The surface covered by this nanobody is mostly helical, with a short loop and the chain ends at its edges. It belongs to an NAD-dependent DNA ligase adenylation domain-containing protein from Caudoviricetes. All structures and binding outcomes here are computed, not measured.

Target: MTPLQELNHRERQVLVHAYLYYKLNKNLVGDNLYDHFSFDLDRLIKKYPEDFKKSVFYKDFHGFNPSSGYYLNYDQPWVRDRAFWLLKVT

Starting nanobody: QVQLQESGGGLVQAGGSLRLSCAASGTSFIILYSGWYRQAPGKERELVASITAGGSTKYADSVKGRFTISRDNAKNTVYLQMNSLKPEDTAVYYCAVVADLFSDEGFPKRYWGQGTQVTVSS

Here is the predicted structure of the unmutated complex.
Amino acid sequence: MTPLQELNHRERQVLVHAYLYYKLNKNLVGDNLYDHFSFDLDRLIKKYPEDFKKSVFYKDFHGFNPSSGYYLNYDQPWVRDRAFWLLKVT
Amino acid sequence: QVQLQESGGGLVQAGGSLRLSCAASGTSFIILYSGWYRQAPGKERELVASITAGGSTKYADSVKGRFTISRDNAKNTVYLQMNSLKPEDTAVYYCAVVADLFSDEGFPKRYWGQGTQVTVSS
Repeated sequence: MTPLQELNHRERQVLVHAYLYYKLNKNLVGDNLYDHFSFDLDRLIKKYPEDFKKSVFYKDFHGFNPSSGYYLNYDQPWVRDRAFWLLKVT
Repeated sequence: QVQLQESGGGLVQAGGSLRLSCAASGTSFIILYSGWYRQAPGKERELVASITAGGSTKYADSVKGRFTISRDNAKNTVYLQMNSLKPEDTAVYYCAVVADLFSDEGFPKRYWGQGTQVTVSS
């Protein structure tokens, strides 16, 4: 994957799992794996700032703090749809 | 692209034990959920045991206390330890995973193994 593709993917991961955790009170992947996703995203943002500015969810992750996701804009229709699908198949 | 390979099935006498393995292979994925399902002739496929990436487990009532699901994340492998086997456990056992493929349009998908036969004789 290119840096931009990796950024877009990690952004979607973090939003969907934040919705599961904060909105639905579900911890599908556990704290360790969620932290891995979140800190990997932070690493990518810092390593590829120009690709980050082009990423699909740049506005949602501007000023991102990987230690917590409670403030993220995870309450979007597409995030909800993906979160519910994950609950259905897991 | 995730391929699942089940192993460890076979013929065993009642009261015996088997350990099923399901190894996932492919490019750039992470497993979010793994499960073992079984289907006996003339019956519907049923969940036997599942484990999430977070470590949460579920078991069918008929196997609680006898079967244990576990995973090895380094090997992308899920196991089903089956103890105190009964003739009623005779079925084809299928591995299923929900995996996140790292792609720009990626969304987690469910993948199935081809199944492994478990036969428990009296």

Numbering runs sequentially along each chain, not by an antibody scheme. Mutations are always in the binder, and each mutant is built on and compared with the running best, initially the starting nanobody.

Problem: What does D100L+P108W do in CDR3?

Solution: Predicted affinity falls sharply. D100 hydrogen-bonds to target H9 and Q13, and P108 rests against target L86. Leucine cannot make those bonds and tryptophan needs far more room, so either could explain why the mutant has no reliable pose.

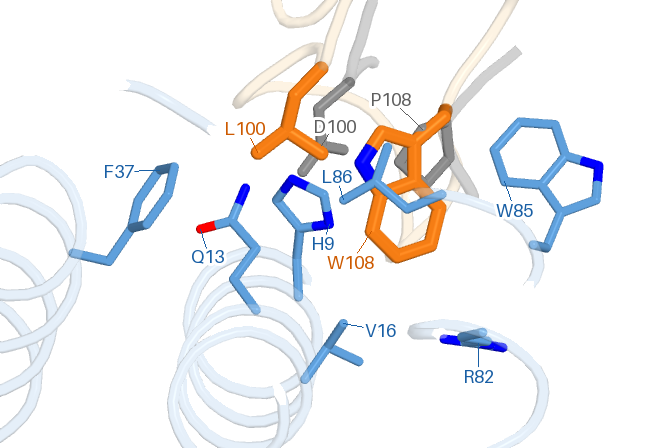
D100L+P108W near target H9, Q13 and L86, with old side chains gray, new ones orange and target residues blue. Each close-up shows one of several predicted models, with close polar atoms joined by dashes; the text goes by what most predictions agree on, which may be fewer bonds.

Problem: How does R110Y, late in CDR3, fare?

Solution: It brings a large fall in predicted affinity and an uncertain pose. R110 only grazes target W85 and V89, so its contacts do not explain the loss; its charge or flexibility may matter.

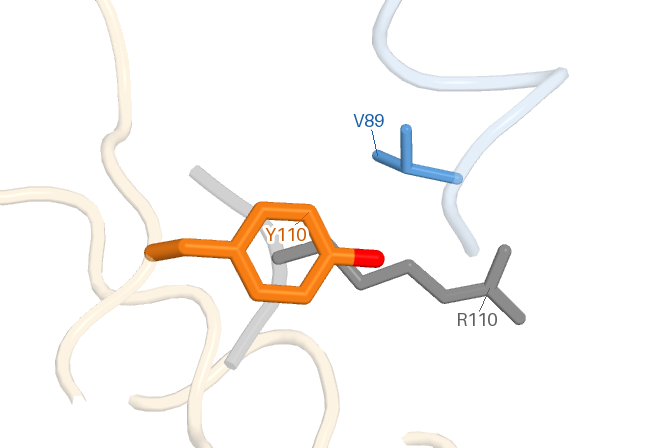
R110Y beside target V89.

Problem: What follows from K58N in CDR2?

Solution: Predicted affinity falls. Asparagine is shorter and uncharged, but lysine only brushes target T90, and the mutant cannot be placed reliably, leaving the cause unclear.

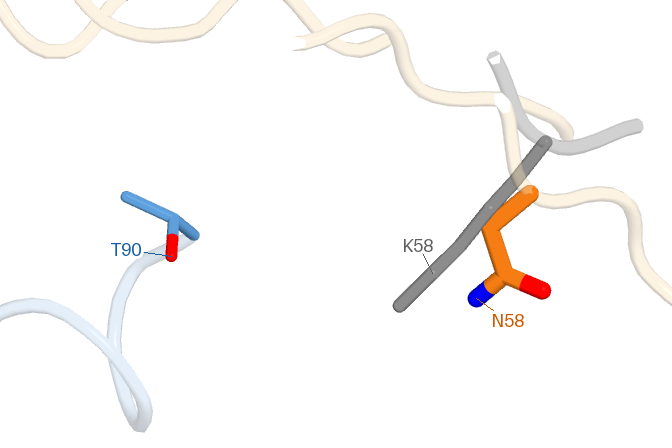
K58N beside target T90.

Problem: What about D100S+L101N+G106E in CDR3?

Solution: Predicted affinity drops steeply, with no dependable pose. Serine may be too short for D100's bonds to target H9 and Q13, though the other two positions, both skimming H9, could share the blame.

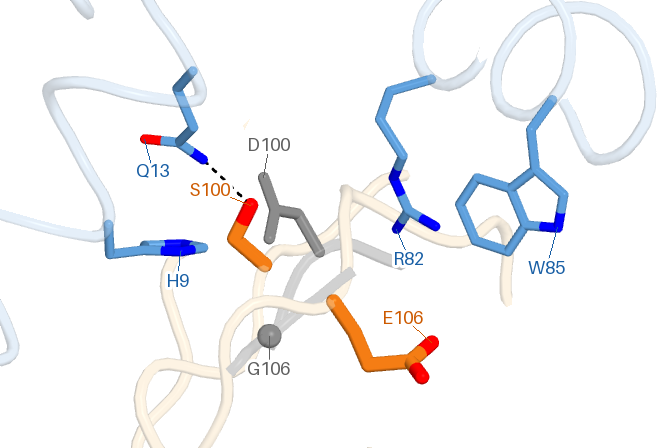
D100S and G106E near target H9, Q13, R82 and W85.

Problem: How does the CDR3 pair L101R+F102Y compare?

Solution: Predicted affinity is far lower and the pose unresolved. L101 lightly touches target H9, while F102 lies against target M1, H9 and R10. Both mutations add polarity, which may suit this patch poorly.

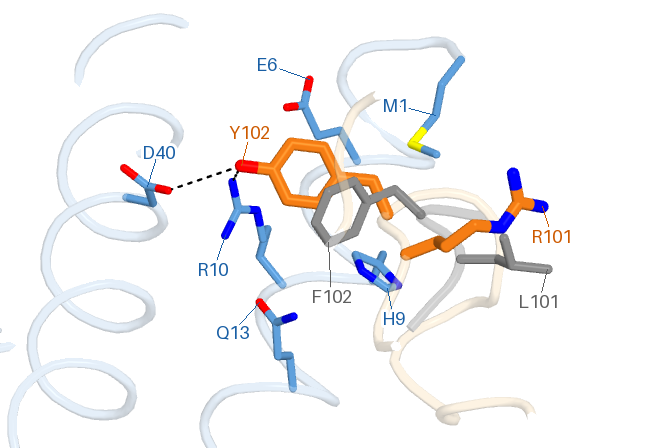
L101R+F102Y near target M1, H9 and R10.

Problem: What happens with L32R+G54A+F102Y, one mutation in each CDR?

Solution: Predicted affinity plunges, and no clear pose emerges. Besides altering F102, the mutant puts a charge where L32 skirts target H17, L28, V29 and L86. Alanine may also strain G54's backbone hydrogen bond to target L28.

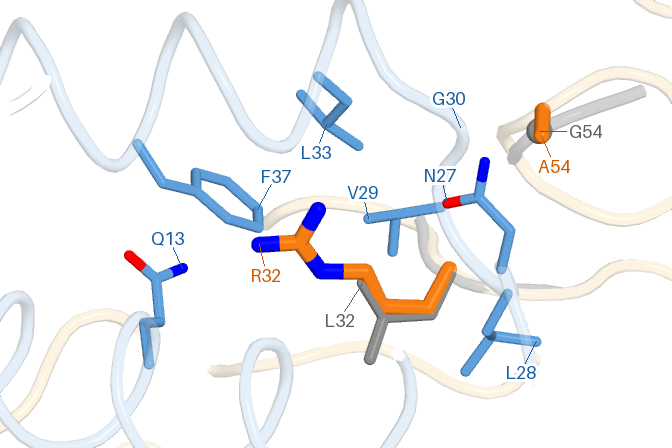
L32R and G54A laid onto the earlier pose, near target L28, V29 and L33.

Problem: And F102Y+K109R, both in CDR3?

Solution: Again predicted affinity falls a long way, without a reliable pose. K109R keeps the charge at a faint contact with target W85. Suspicion rests on the hydroxyl of F102Y, shared by three losing mutants but never tested alone.

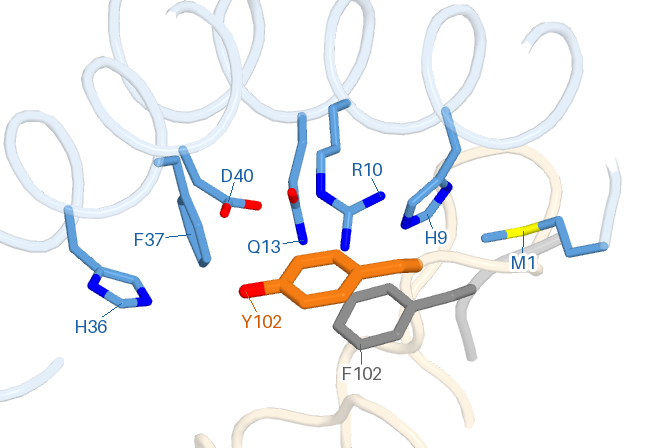
F102Y near target M1, H9 and R10.

Problem: What does S103N+G106R do to CDR3?

Solution: The fall in predicted affinity is large. Both original residues just reach target H9, and S103 also target M1. Longer polar side chains might disturb the loop, but the pose is too uncertain to tell.

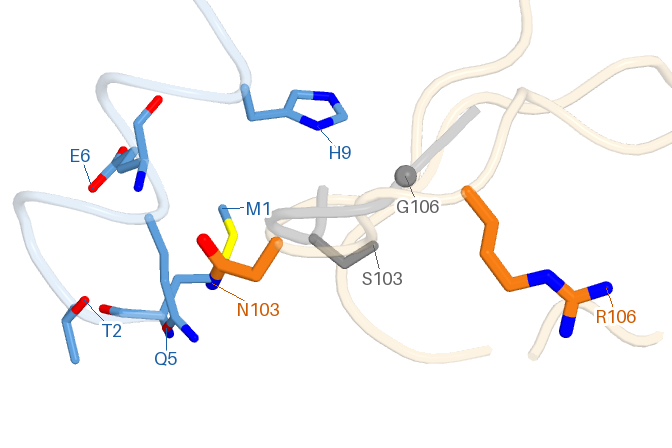
S103N+G106R laid onto the earlier pose, near target M1, Q5 and H9.

Problem: How does F107L in CDR3 fare?

Solution: Predicted affinity falls. Phenylalanine lies against target R82 and W85, whereas leucine keeps only W85. A flat aromatic ring probably suits the arginine better.

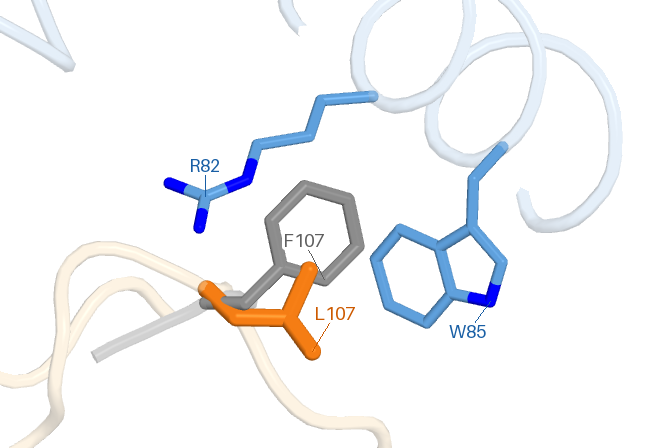
F107L beside target R82 and W85.

Problem: What comes of T52I+K109Y, in CDR2 and CDR3?

Solution: Predicted affinity sinks far, with no trustworthy pose. Isoleucine cannot keep T52's hydrogen bond to the backbone of target L28, and tyrosine removes a charge near target W85. Their effects cannot be separated here.

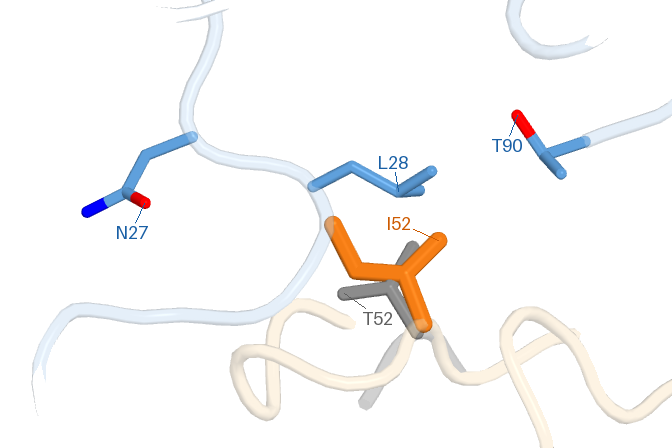
T52I laid onto the earlier pose, near target N27, L28 and T90.

Problem: What does G106Y do in CDR3?

Solution: Predicted affinity rises sharply, and this mutant becomes the running best. Glycine hardly reaches target H9; tyrosine nestles against target H9, R12, Q13, V16 and H17 and hydrogen-bonds to H17. Its ring apparently fills vacant space along the helix, outweighing losses elsewhere, such as binder I30 leaving target F37 and binder F107 leaving target W85.

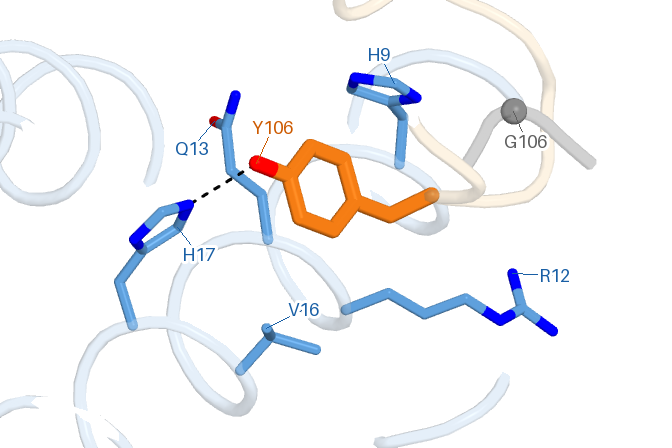
G106Y against target H9, R12, Q13, V16 and H17, with the old binder laid onto the new pose.

Problem: How does T52I+F102L+S103G, spanning CDR2 and CDR3, compare?

Solution: Predicted affinity rises, and all three mutations are carried forward. I52 trades the hydrogen bond for broader packing on target L28, V29, D31 and L33, a largely nonpolar patch, although G54 loses its backbone bonds there. Position 102 shifts from target H9 to M1, and G103 retains a backbone bond to H9. No single mutation earns the credit, but T52I is evidently tolerated in this setting.

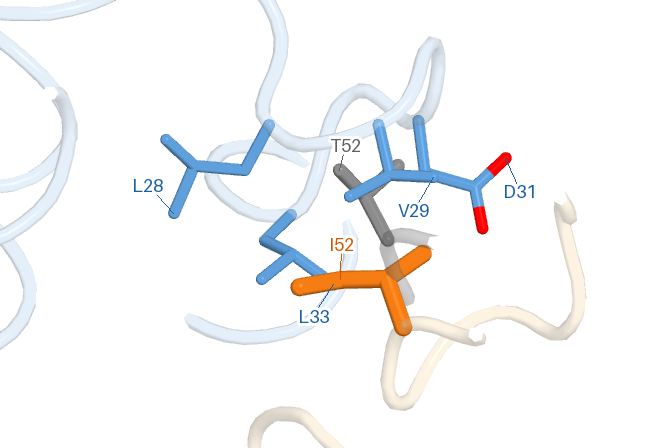
T52I against target L28, V29, D31 and L33.

Problem: What about S50I in CDR2 with D104Y+K109T in CDR3?

Solution: Predicted affinity falls. Y104 still touches and hydrogen-bonds to target R12, but D104's salt bridge is gone, as are its bonds to target N8 and H9. Binder E105 also loses its salt bridge to R12, which may contribute. Position 50 makes no lasting contact either way, and T109 drops a faint one with target W85.

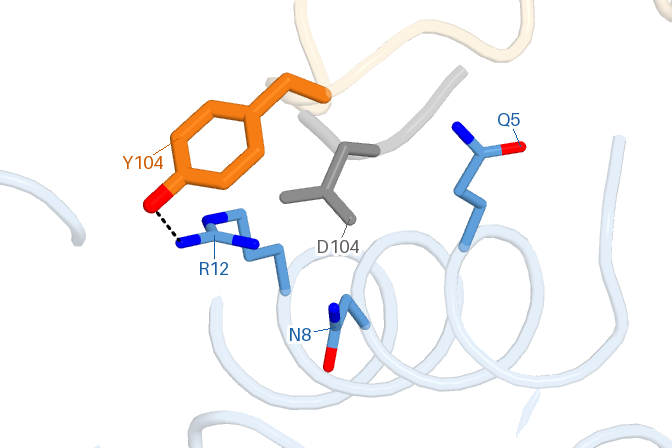
D104Y near target Q5, N8 and R12.

Problem: What follows from Y33N+G54T, in CDR1 and CDR2?

Solution: Predicted affinity falls heavily. Y33 packs against target T90, which the smaller asparagine only brushes. G54's backbone bond to target D31 also dwindles to a light touch, perhaps because threonine cannot adopt glycine's conformation.

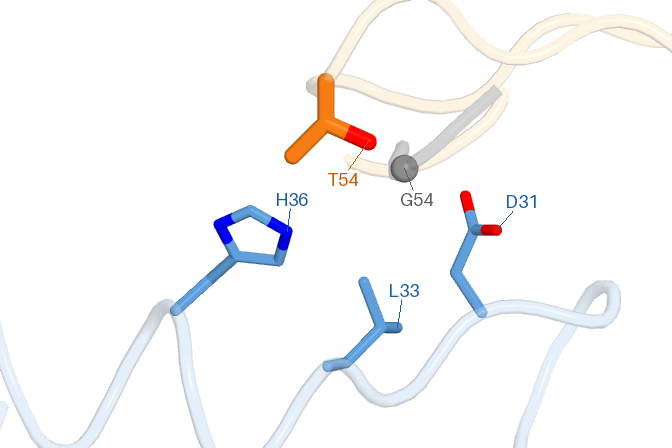
G54T near target D31, L33 and H36.

Problem: How does A53W+D104P, in CDR2 and CDR3, fare?

Solution: Predicted affinity rises, giving a new running best. Alanine scarcely meets target L33, whereas tryptophan covers L33, H36 and F37, a patch suited to a large ring. P104 gives up target N8 and the salt bridge to R12 but keeps backbone bonds to H9 and R12, so aspartate is dispensable here. New packing, a stiffer loop or both may explain the gain.

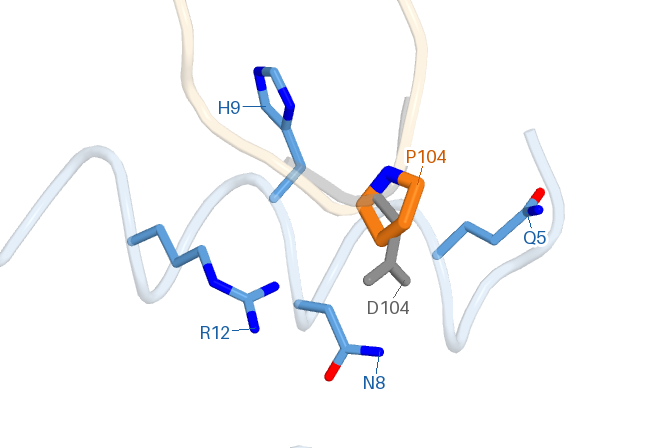
D104P near target Q5, N8, H9 and R12.

Problem: What does D100R+Y106N do in CDR3?

Solution: Predicted affinity falls drastically, and no reliable pose remains. Arginine reverses the charge of D100, which hydrogen-bonds to target H9. Asparagine removes the ring spanning the target helix from H9 to H17, plausibly a major loss.

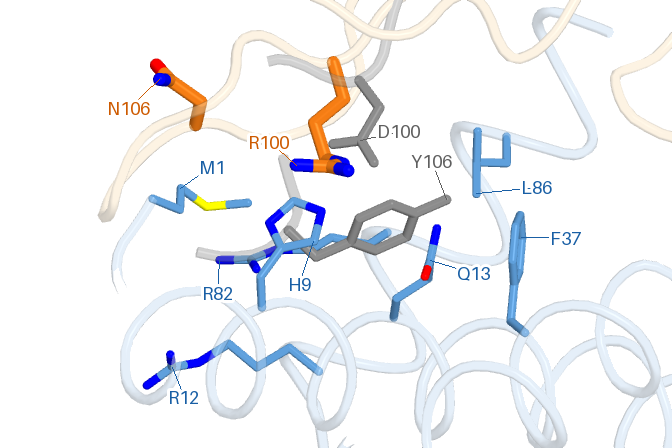
D100R+Y106N laid onto the earlier pose, near target H9, R12, Q13 and R82.

The overall best carries T52I+A53W+F102L+S103G+D104P+G106Y. Its predicted affinity is far above that of the start, and its interface is modelled with confidence.

Final nanobody: QVQLQESGGGLVQAGGSLRLSCAASGTSFIILYSGWYRQAPGKERELVASIIWGGSTKYADSVKGRFTISRDNAKNTVYLQMNSLKPEDTAVYYCAVVADLLGPEYFPKRYWGQGTQVTVSS

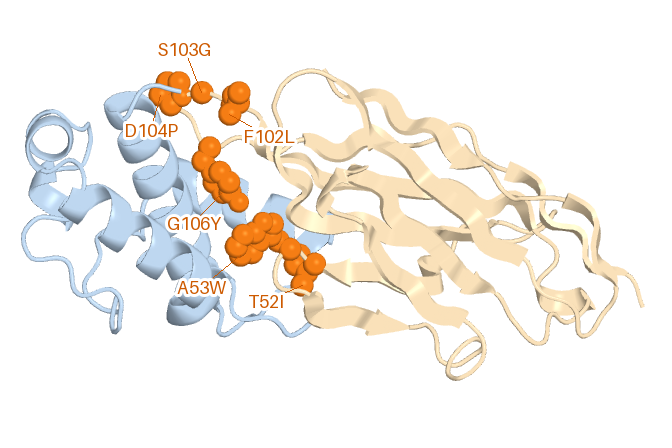
The final complex, with target pale blue, binder pale orange and side chains that differ from the start as orange spheres.

For this target, the predictions favor tyrosine at binder position 106, the only mutation to gain on its own, against the helix bearing H9 to H17. Around it, they favor D100 bonding to target H9, a backbone at 103–105 that bonds to target H9 and R12, and acidic E105 paired with R12.

In CDR2, they favor nonpolar bulk, I52 and W53, over target L28, V29, L33 and F37, though each arrived with other mutations. Binder Y33, V98, F107, P108 and R110 cover the target's far end, from R82 to T90, where an aromatic ring at 107 is preferred to leucine.

The predictions argue against R110Y, K58N and F107L individually. With less certainty, since these come only from combinations, they discourage replacing D100, Y33 or G54, putting tyrosine at 102, or putting glutamate, arginine or asparagine at 106.